Biochemist: A tyrosine sits on a strand of our target, a putative fimbrial usher protein from Citrobacter, within reach of both interface helices of a 74-residue minibinder.

The target sequence is: MFETFSGRNYLVNAVIPGNIAPPVGAIVRDAKGRNQGLVGLHGALYASGVEDNSRLEVRWGSHTNEHCFIQMPDNHHQPVKKIGYTQITAQCVGS

The starting binder is: MSEPEEIAELFKSMFKGIKKYDLPYRREALENLRNLIKSVEKNMKLSKKVRKELKELKKEVEKEIKKVEKEMAQ

Computed backbone of the complex, before any changes:
């Protein structure tokens, strides 16, 4: 039997303490390194197939400080949208 | 602006930002954008207008991927 992964699609308004937003075009990956999204203008990113409680890495270069992380919520009590996306605001922190 | 229109504008902004990156990162980001467009085409109800905009963007992304592949082969 296949295990199938059901994830949620998100538009995330990413907020970084201070004045540093992830640059437009930064890559969003899950903890397993799978590409899940990209950053656009105004700190907004789109991520698809995101598992509840996952921690996403936002990366814009190969240097050790060219990333930040977003803790995605646990939305298990809400049905997964079949069409569209969920919009949230979340902090993107270096660590 | 509707949800699909907002996503189309967001994806256009991603494309513009990707062009500023060096290889090999730029190629990976372009391929990611192409995959996001394909995913939205399958999983979101799109008006004719937005579907056309995303199809046009996808063509431009694919053209840019070919340019980058030539750069990497040299």
């Amino acid at each position: 039997m296949f295990e199938t992964f059901s994830g949620r699609n998100y538009l995330v308004n990413a907020v970084i303490p201070g004045n540093i937003a992830p640059p437009v075009g930064a890559i969003v990956r899950d903890a397993k390194g799978r590409n899940q999204g990209l950053v656009g203008l105004h700190g907004a990113l789109y991520a698809s197939g995101v598992e509840d409680n996952s921690r996403l890495e936002v990366r814009w270069g190969s240097h050790t400080n060219e990333h930040c992380f977003i803790q995605m919520p646990d939305n298990h009590h809400q049905p997964v949208k079949k069409i569209g996306y969920t919009q949230i605001t979340a902090q993107c922190v270096g660590s | 602006m509707s949800e699909p229109e907002e996503i189309a504008e967001l994806f256009k902004s991603m494309f513009k930002g990707i062009k500023k990156y060096d290889l090999p990162y730029r190629r990976e980001a372009l391929e990611n954008l192409r995959n996001l467009i394909k995913s939205v085409e399958k999983n979101m109800k799109l008006s004719k207008k937005v579907r056309k905009e995303l199809k046009e963007l996808k063509k431009e992304v694919e053209k840019e991927i070919k340019k980058v592949e030539k750069e990497m082969a040299q």

Structural biologist: That is the target's Y46. All structures and binding outcomes here are computed, with no affinity measurement behind them. Each candidate is compared with the parent, the leading design at that point.

Biochemist: Take I7M/N43V. The binder's I7, in helix 1, rests on target Y46 and Y85, while N43, in helix 2, grazes target K82, I83 and G84.

Structural biologist: Predicted binding is weaker. M7 keeps both tyrosines and V43 makes a backbone hydrogen bond with target G84, so the contacts don't explain the loss.

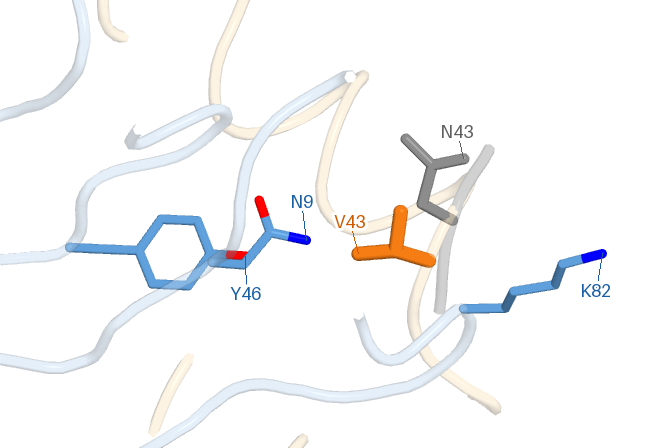
N43V near target N9, Y46 and K82, with the old side chain gray, the new one orange and target residues blue. Each close-up shows one of several predicted models, with close polar atoms joined by dashes; a bond that most other predictions lack is treated as absent in the text.

Biochemist: What about F11Y/L33Y? Binder F11 lies against target Y46, and binder L33 against target L38.

Structural biologist: That brings a large predicted loss, and the binder can't be placed reliably. These hydrophobic spots may not accommodate hydroxyls or extra bulk, though either mutation could be responsible.

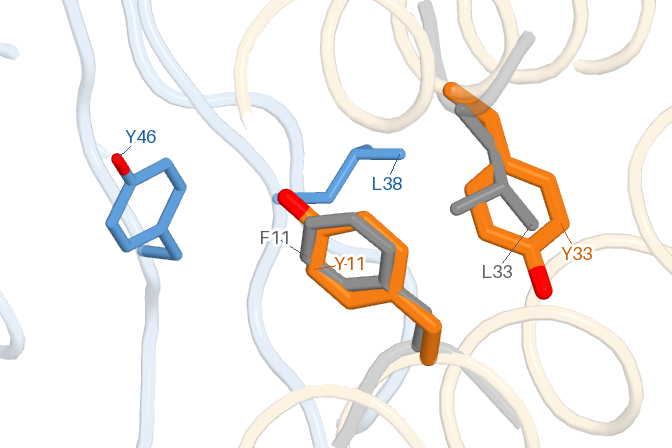
F11Y/L33Y with target L38 and Y46.

Biochemist: And M14I? That helix 1 methionine touches target L38 and V39.

Structural biologist: It is predicted to impair binding. I14 keeps both and adds target G40, but binder S13 loses its hydrogen bond to the target's L41 backbone. A stiffer, branched side chain may shift the helix.

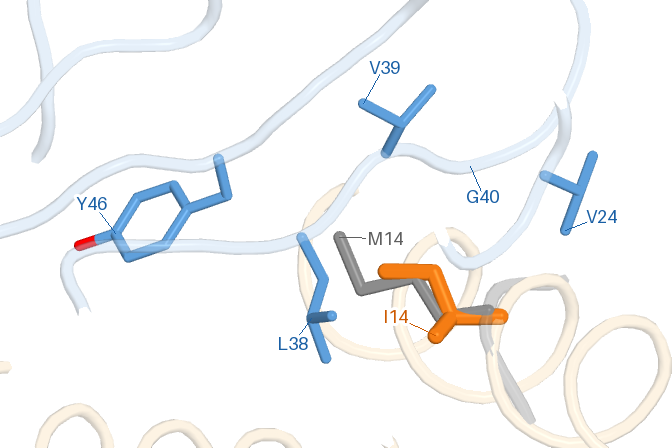
M14I beside target L38, V39 and G40.

Biochemist: E3P changes a glutamate that leans on target Y85.

Structural biologist: Predicted binding is essentially unchanged. P3 still meets Y85, and proline is often tolerated at the start of a helix.

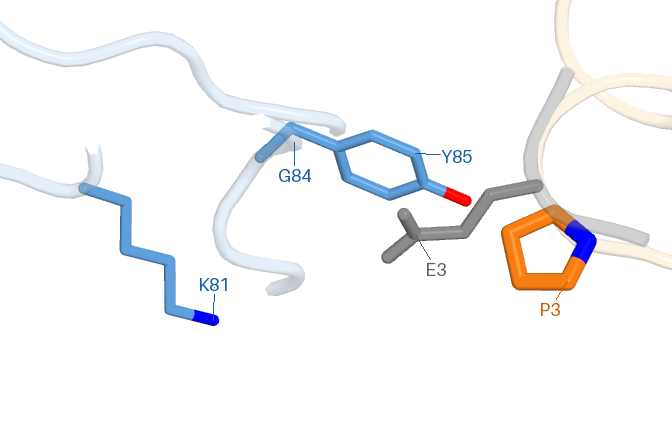
E3P near target K81, G84 and Y85.

Biochemist: How does E6I/Y21H fare? Binder E6 brushes target L11 and Y85. Y21, in a binder loop, contacts target G25 and W60 and hydrogen-bonds to the V24 backbone.

Structural biologist: It gives a predicted gain and becomes the parent. I6 remains peripheral, and H21 keeps the V24 bond without the other contacts. Binder Y25, A29 and N32 also lose contacts, so the gain has no evident explanation, and neither mutation can be credited alone.

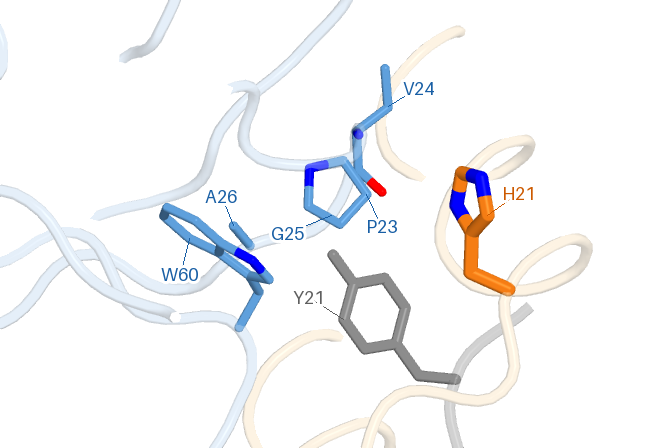
E6I/Y21H at position 21, with target V24, G25 and W60.

Biochemist: Then N32T, in helix 2. The asparagine hydrogen-bonds to target N35 and the G37 backbone.

Structural biologist: Predicted binding is stronger, so this is carried forward. T32 nestles against target N35, G37 and L38, while binder A29 gains target I27 and binder L36 gains target L38. A compact side chain probably lets the helix settle against the strands.

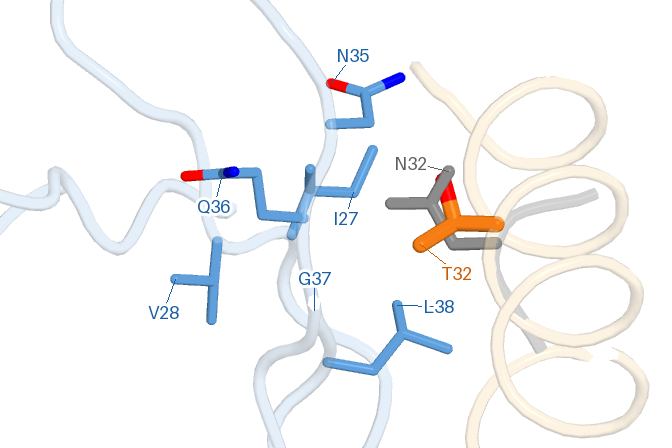
N32T with target N35, G37 and L38.

Biochemist: E3D shortens the binder's acidic side chain beside target Y85.

Structural biologist: Predicted binding holds level, so E3 stays. D3 adds a hydrogen bond to Y85, which may be worth little where water competes.

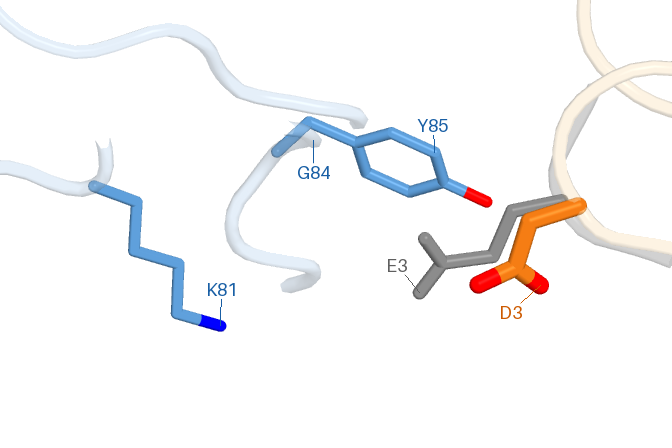
E3D near target K81 and Y85.

Biochemist: What of N43D? In this parent, binder N43 shares a backbone hydrogen bond with target G84.

Structural biologist: There is no real predicted change. D43 bonds to target N9 instead, apparently an even trade.

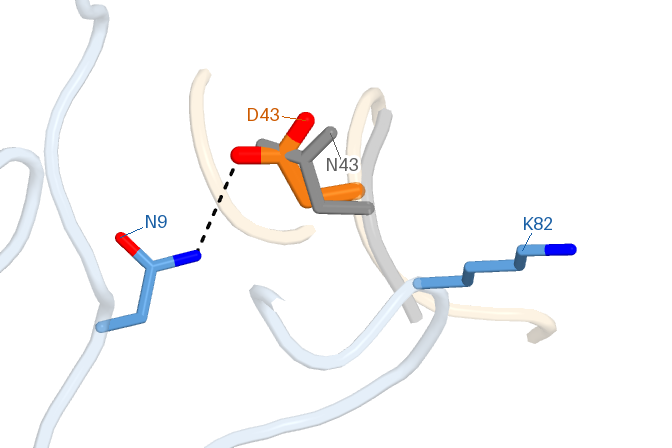
N43D with target N9 and K82.

Biochemist: H21S replaces the loop histidine, which here touches target P23.

Structural biologist: Predicted binding stays about the same, and H21 remains. S21 has no lasting target contact, but binder I18 and L23 reach target G25 and W60, respectively, perhaps compensating.

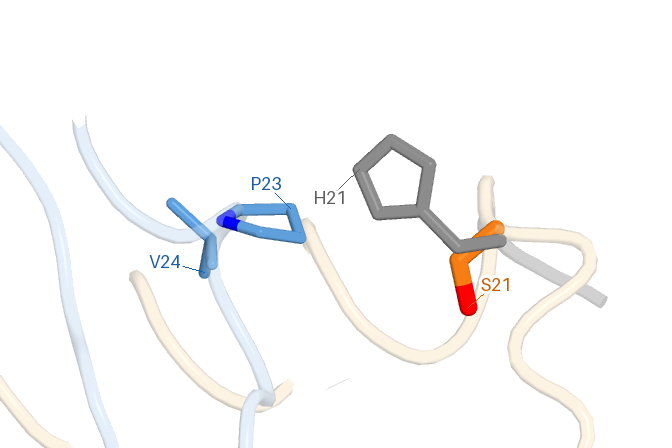
H21S near target P23 and V24.

Biochemist: Consider E3R/F11W, where the old residues touch target Y85 and Y46, respectively.

Structural biologist: Predicted binding is much weaker. Both contacts persist and others appear, so contacts alone don't explain it. Tryptophan could crowd the interface, or arginine could repel target K81; the pair doesn't separate these.

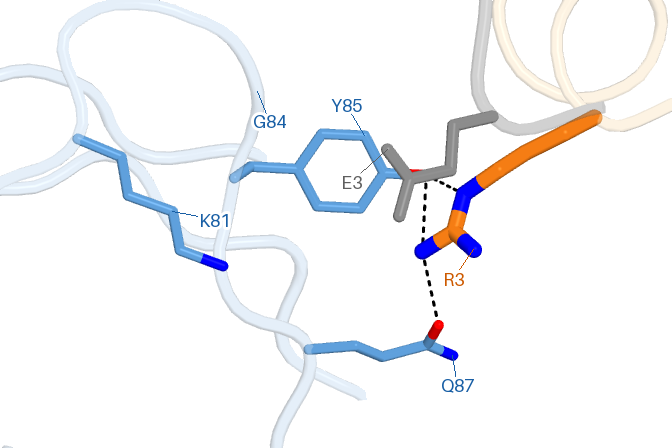
E3R/F11W at position 3, with target K81, Y85 and Q87.

Biochemist: And L10K? This helix 1 leucine covers target G40 and A44.

Structural biologist: The result is a predicted loss. K10 turns to target L11, and binder S13 loses its bond to the target's L41 backbone. That small nonpolar patch probably suits leucine better than a charged chain.

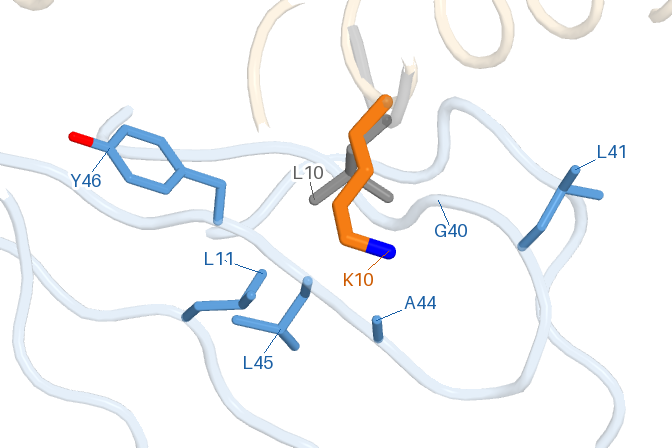
L10K with target L11, G40, L41 and A44.

Biochemist: In P24M/T32K, binder P24 starts against target W60, and T32 against target N35, G37 and L38.

Structural biologist: Together they are predicted to impair binding. M24 makes no stable contact, K32 shifts to target Q36 while keeping L38, and binder E28 stops resting on target N35. Losing either proline's contact or threonine's close fit could account for it.

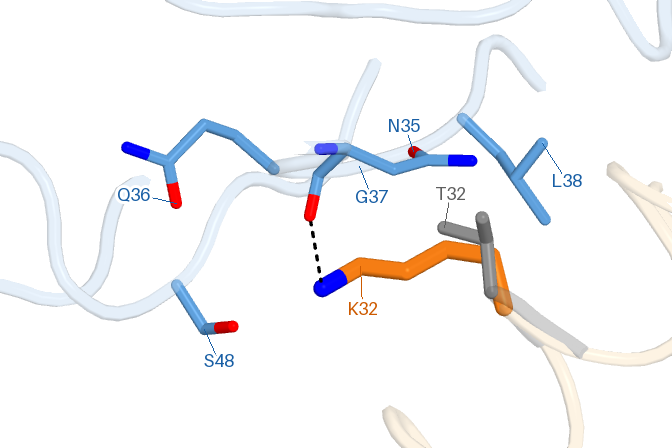
P24M/T32K at position 32, with target N35, Q36, G37 and L38.

Biochemist: What does Y25H do? The helix 2 tyrosine lies against target I27 and R59.

Structural biologist: It is predicted to improve binding and joins the parent. H25 keeps I27, meets target W60 and hydrogen-bonds to the target's G25 backbone, while binder T32 gains a bond to target N35. The smaller ring seems to place a polar nitrogen well without giving up packing.

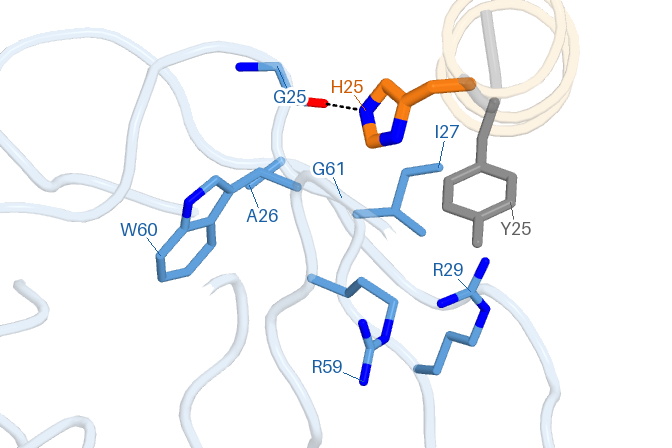
Y25H with target G25, I27, R59 and W60.

Biochemist: K45Q alters a binder loop lysine that only skims target I83.

Structural biologist: It makes little predicted difference and isn't kept. Q45 sits against I83, probably too peripherally to matter.

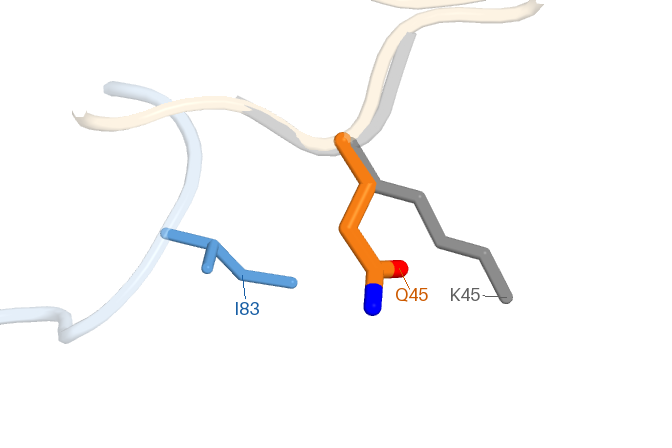
K45Q beside target I83.

Biochemist: E28R reverses a charge in helix 2. E28 forms a salt bridge with target R29, hydrogen-bonds to target N35 and touches target I27.

Structural biologist: Predicted binding is about equal, so E28 stays. R28 only grazes I27 and N35, and binder T32 loses its N35 bond. These polar links may contribute little beyond what water would supply.

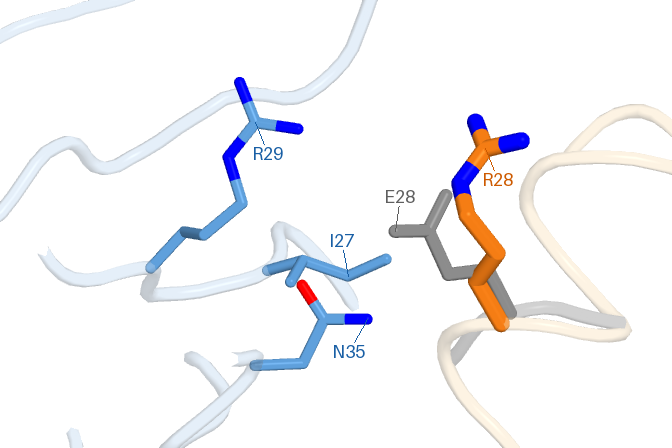
E28R with target I27, R29 and N35.

Biochemist: How about L36R? The helix 2 leucine spans target G37, L38 and Y46.

Structural biologist: The predicted loss is large. R36 hydrogen-bonds to target S48 and the Q36 backbone but abandons L38 and Y46. Binder V40 also leaves Y46, and binder N43 loses its bond to target G84. The new bonds probably can't repay disrupting the hydrophobic center.

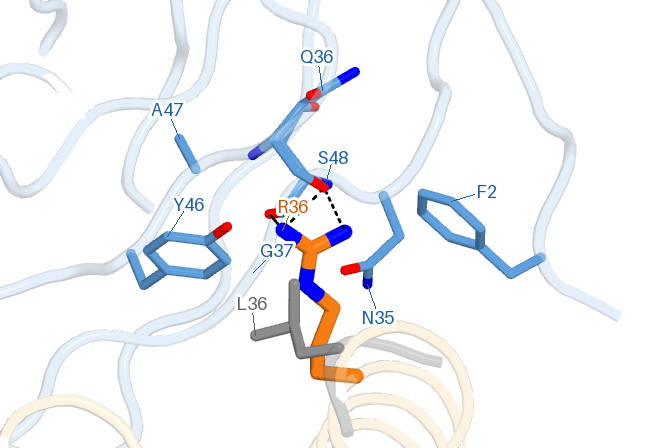
L36R with target Q36, G37, Y46 and S48.

Biochemist: And F11M, replacing the binder's ring against target Y46?

Structural biologist: Predicted binding is comparable, and F11 stays. M11 keeps Y46, binder M14 joins it there, and binder I18 reaches target L38. A flexible nonpolar chain apparently serves as well as the ring.

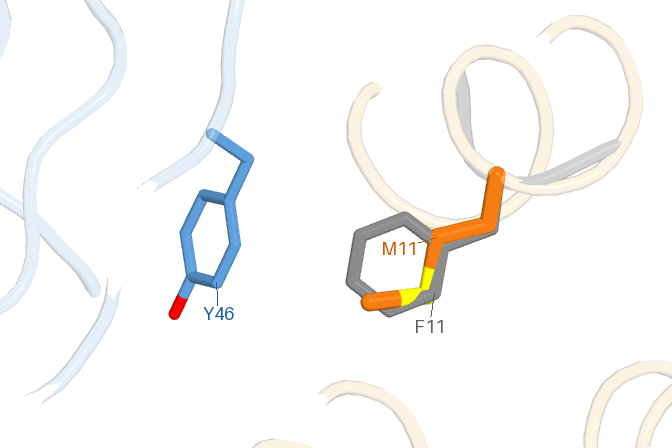
F11M beside target Y46.

Biochemist: Which design leads overall?

Structural biologist: The one carrying E6I/Y21H/Y25H/N32T. Its predicted binding is much stronger than the starting binder's, and its interface is modelled with confidence.

Its sequence is: MSEPEIIAELFKSMFKGIKKHDLPHRREALETLRNLIKSVEKNMKLSKKVRKELKELKKEVEKEIKKVEKEMAQ

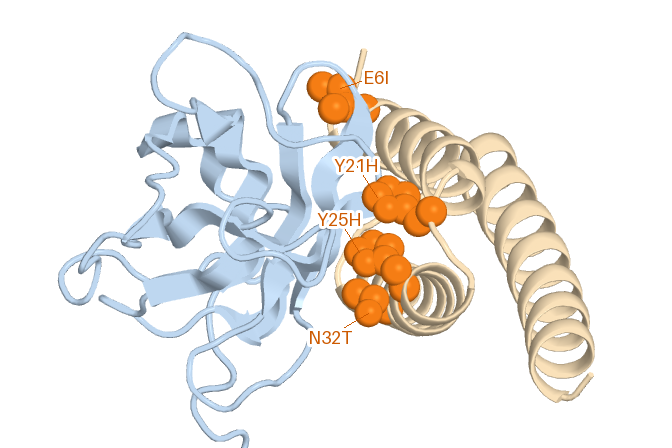
The final complex, target pale blue and binder pale orange, with side chains that differ from the start as orange spheres.

Biochemist: So what does this target want?

Structural biologist: The predictions favor nonpolar cover over the target's L38, G40, A44, Y46 and Y85, supplied by binder I7, L10, F11, M14, L33, L36 and V40. They favor leucine at binder positions 10 and 36, methionine over isoleucine at 14, and phenylalanine or methionine at 11. Alongside, they favor a compact threonine at 32 and a histidine at 25 that reaches the target's G25 backbone. Binder positions 3, 21, 28, 43 and 45 tolerate some substitutions.

They argue against long, positively charged side chains at binder positions 10 and 36, even when new hydrogen bonds result. Larger aromatics at 11 and 33 and lysine at 32 also look risky, though those appear only in paired mutations.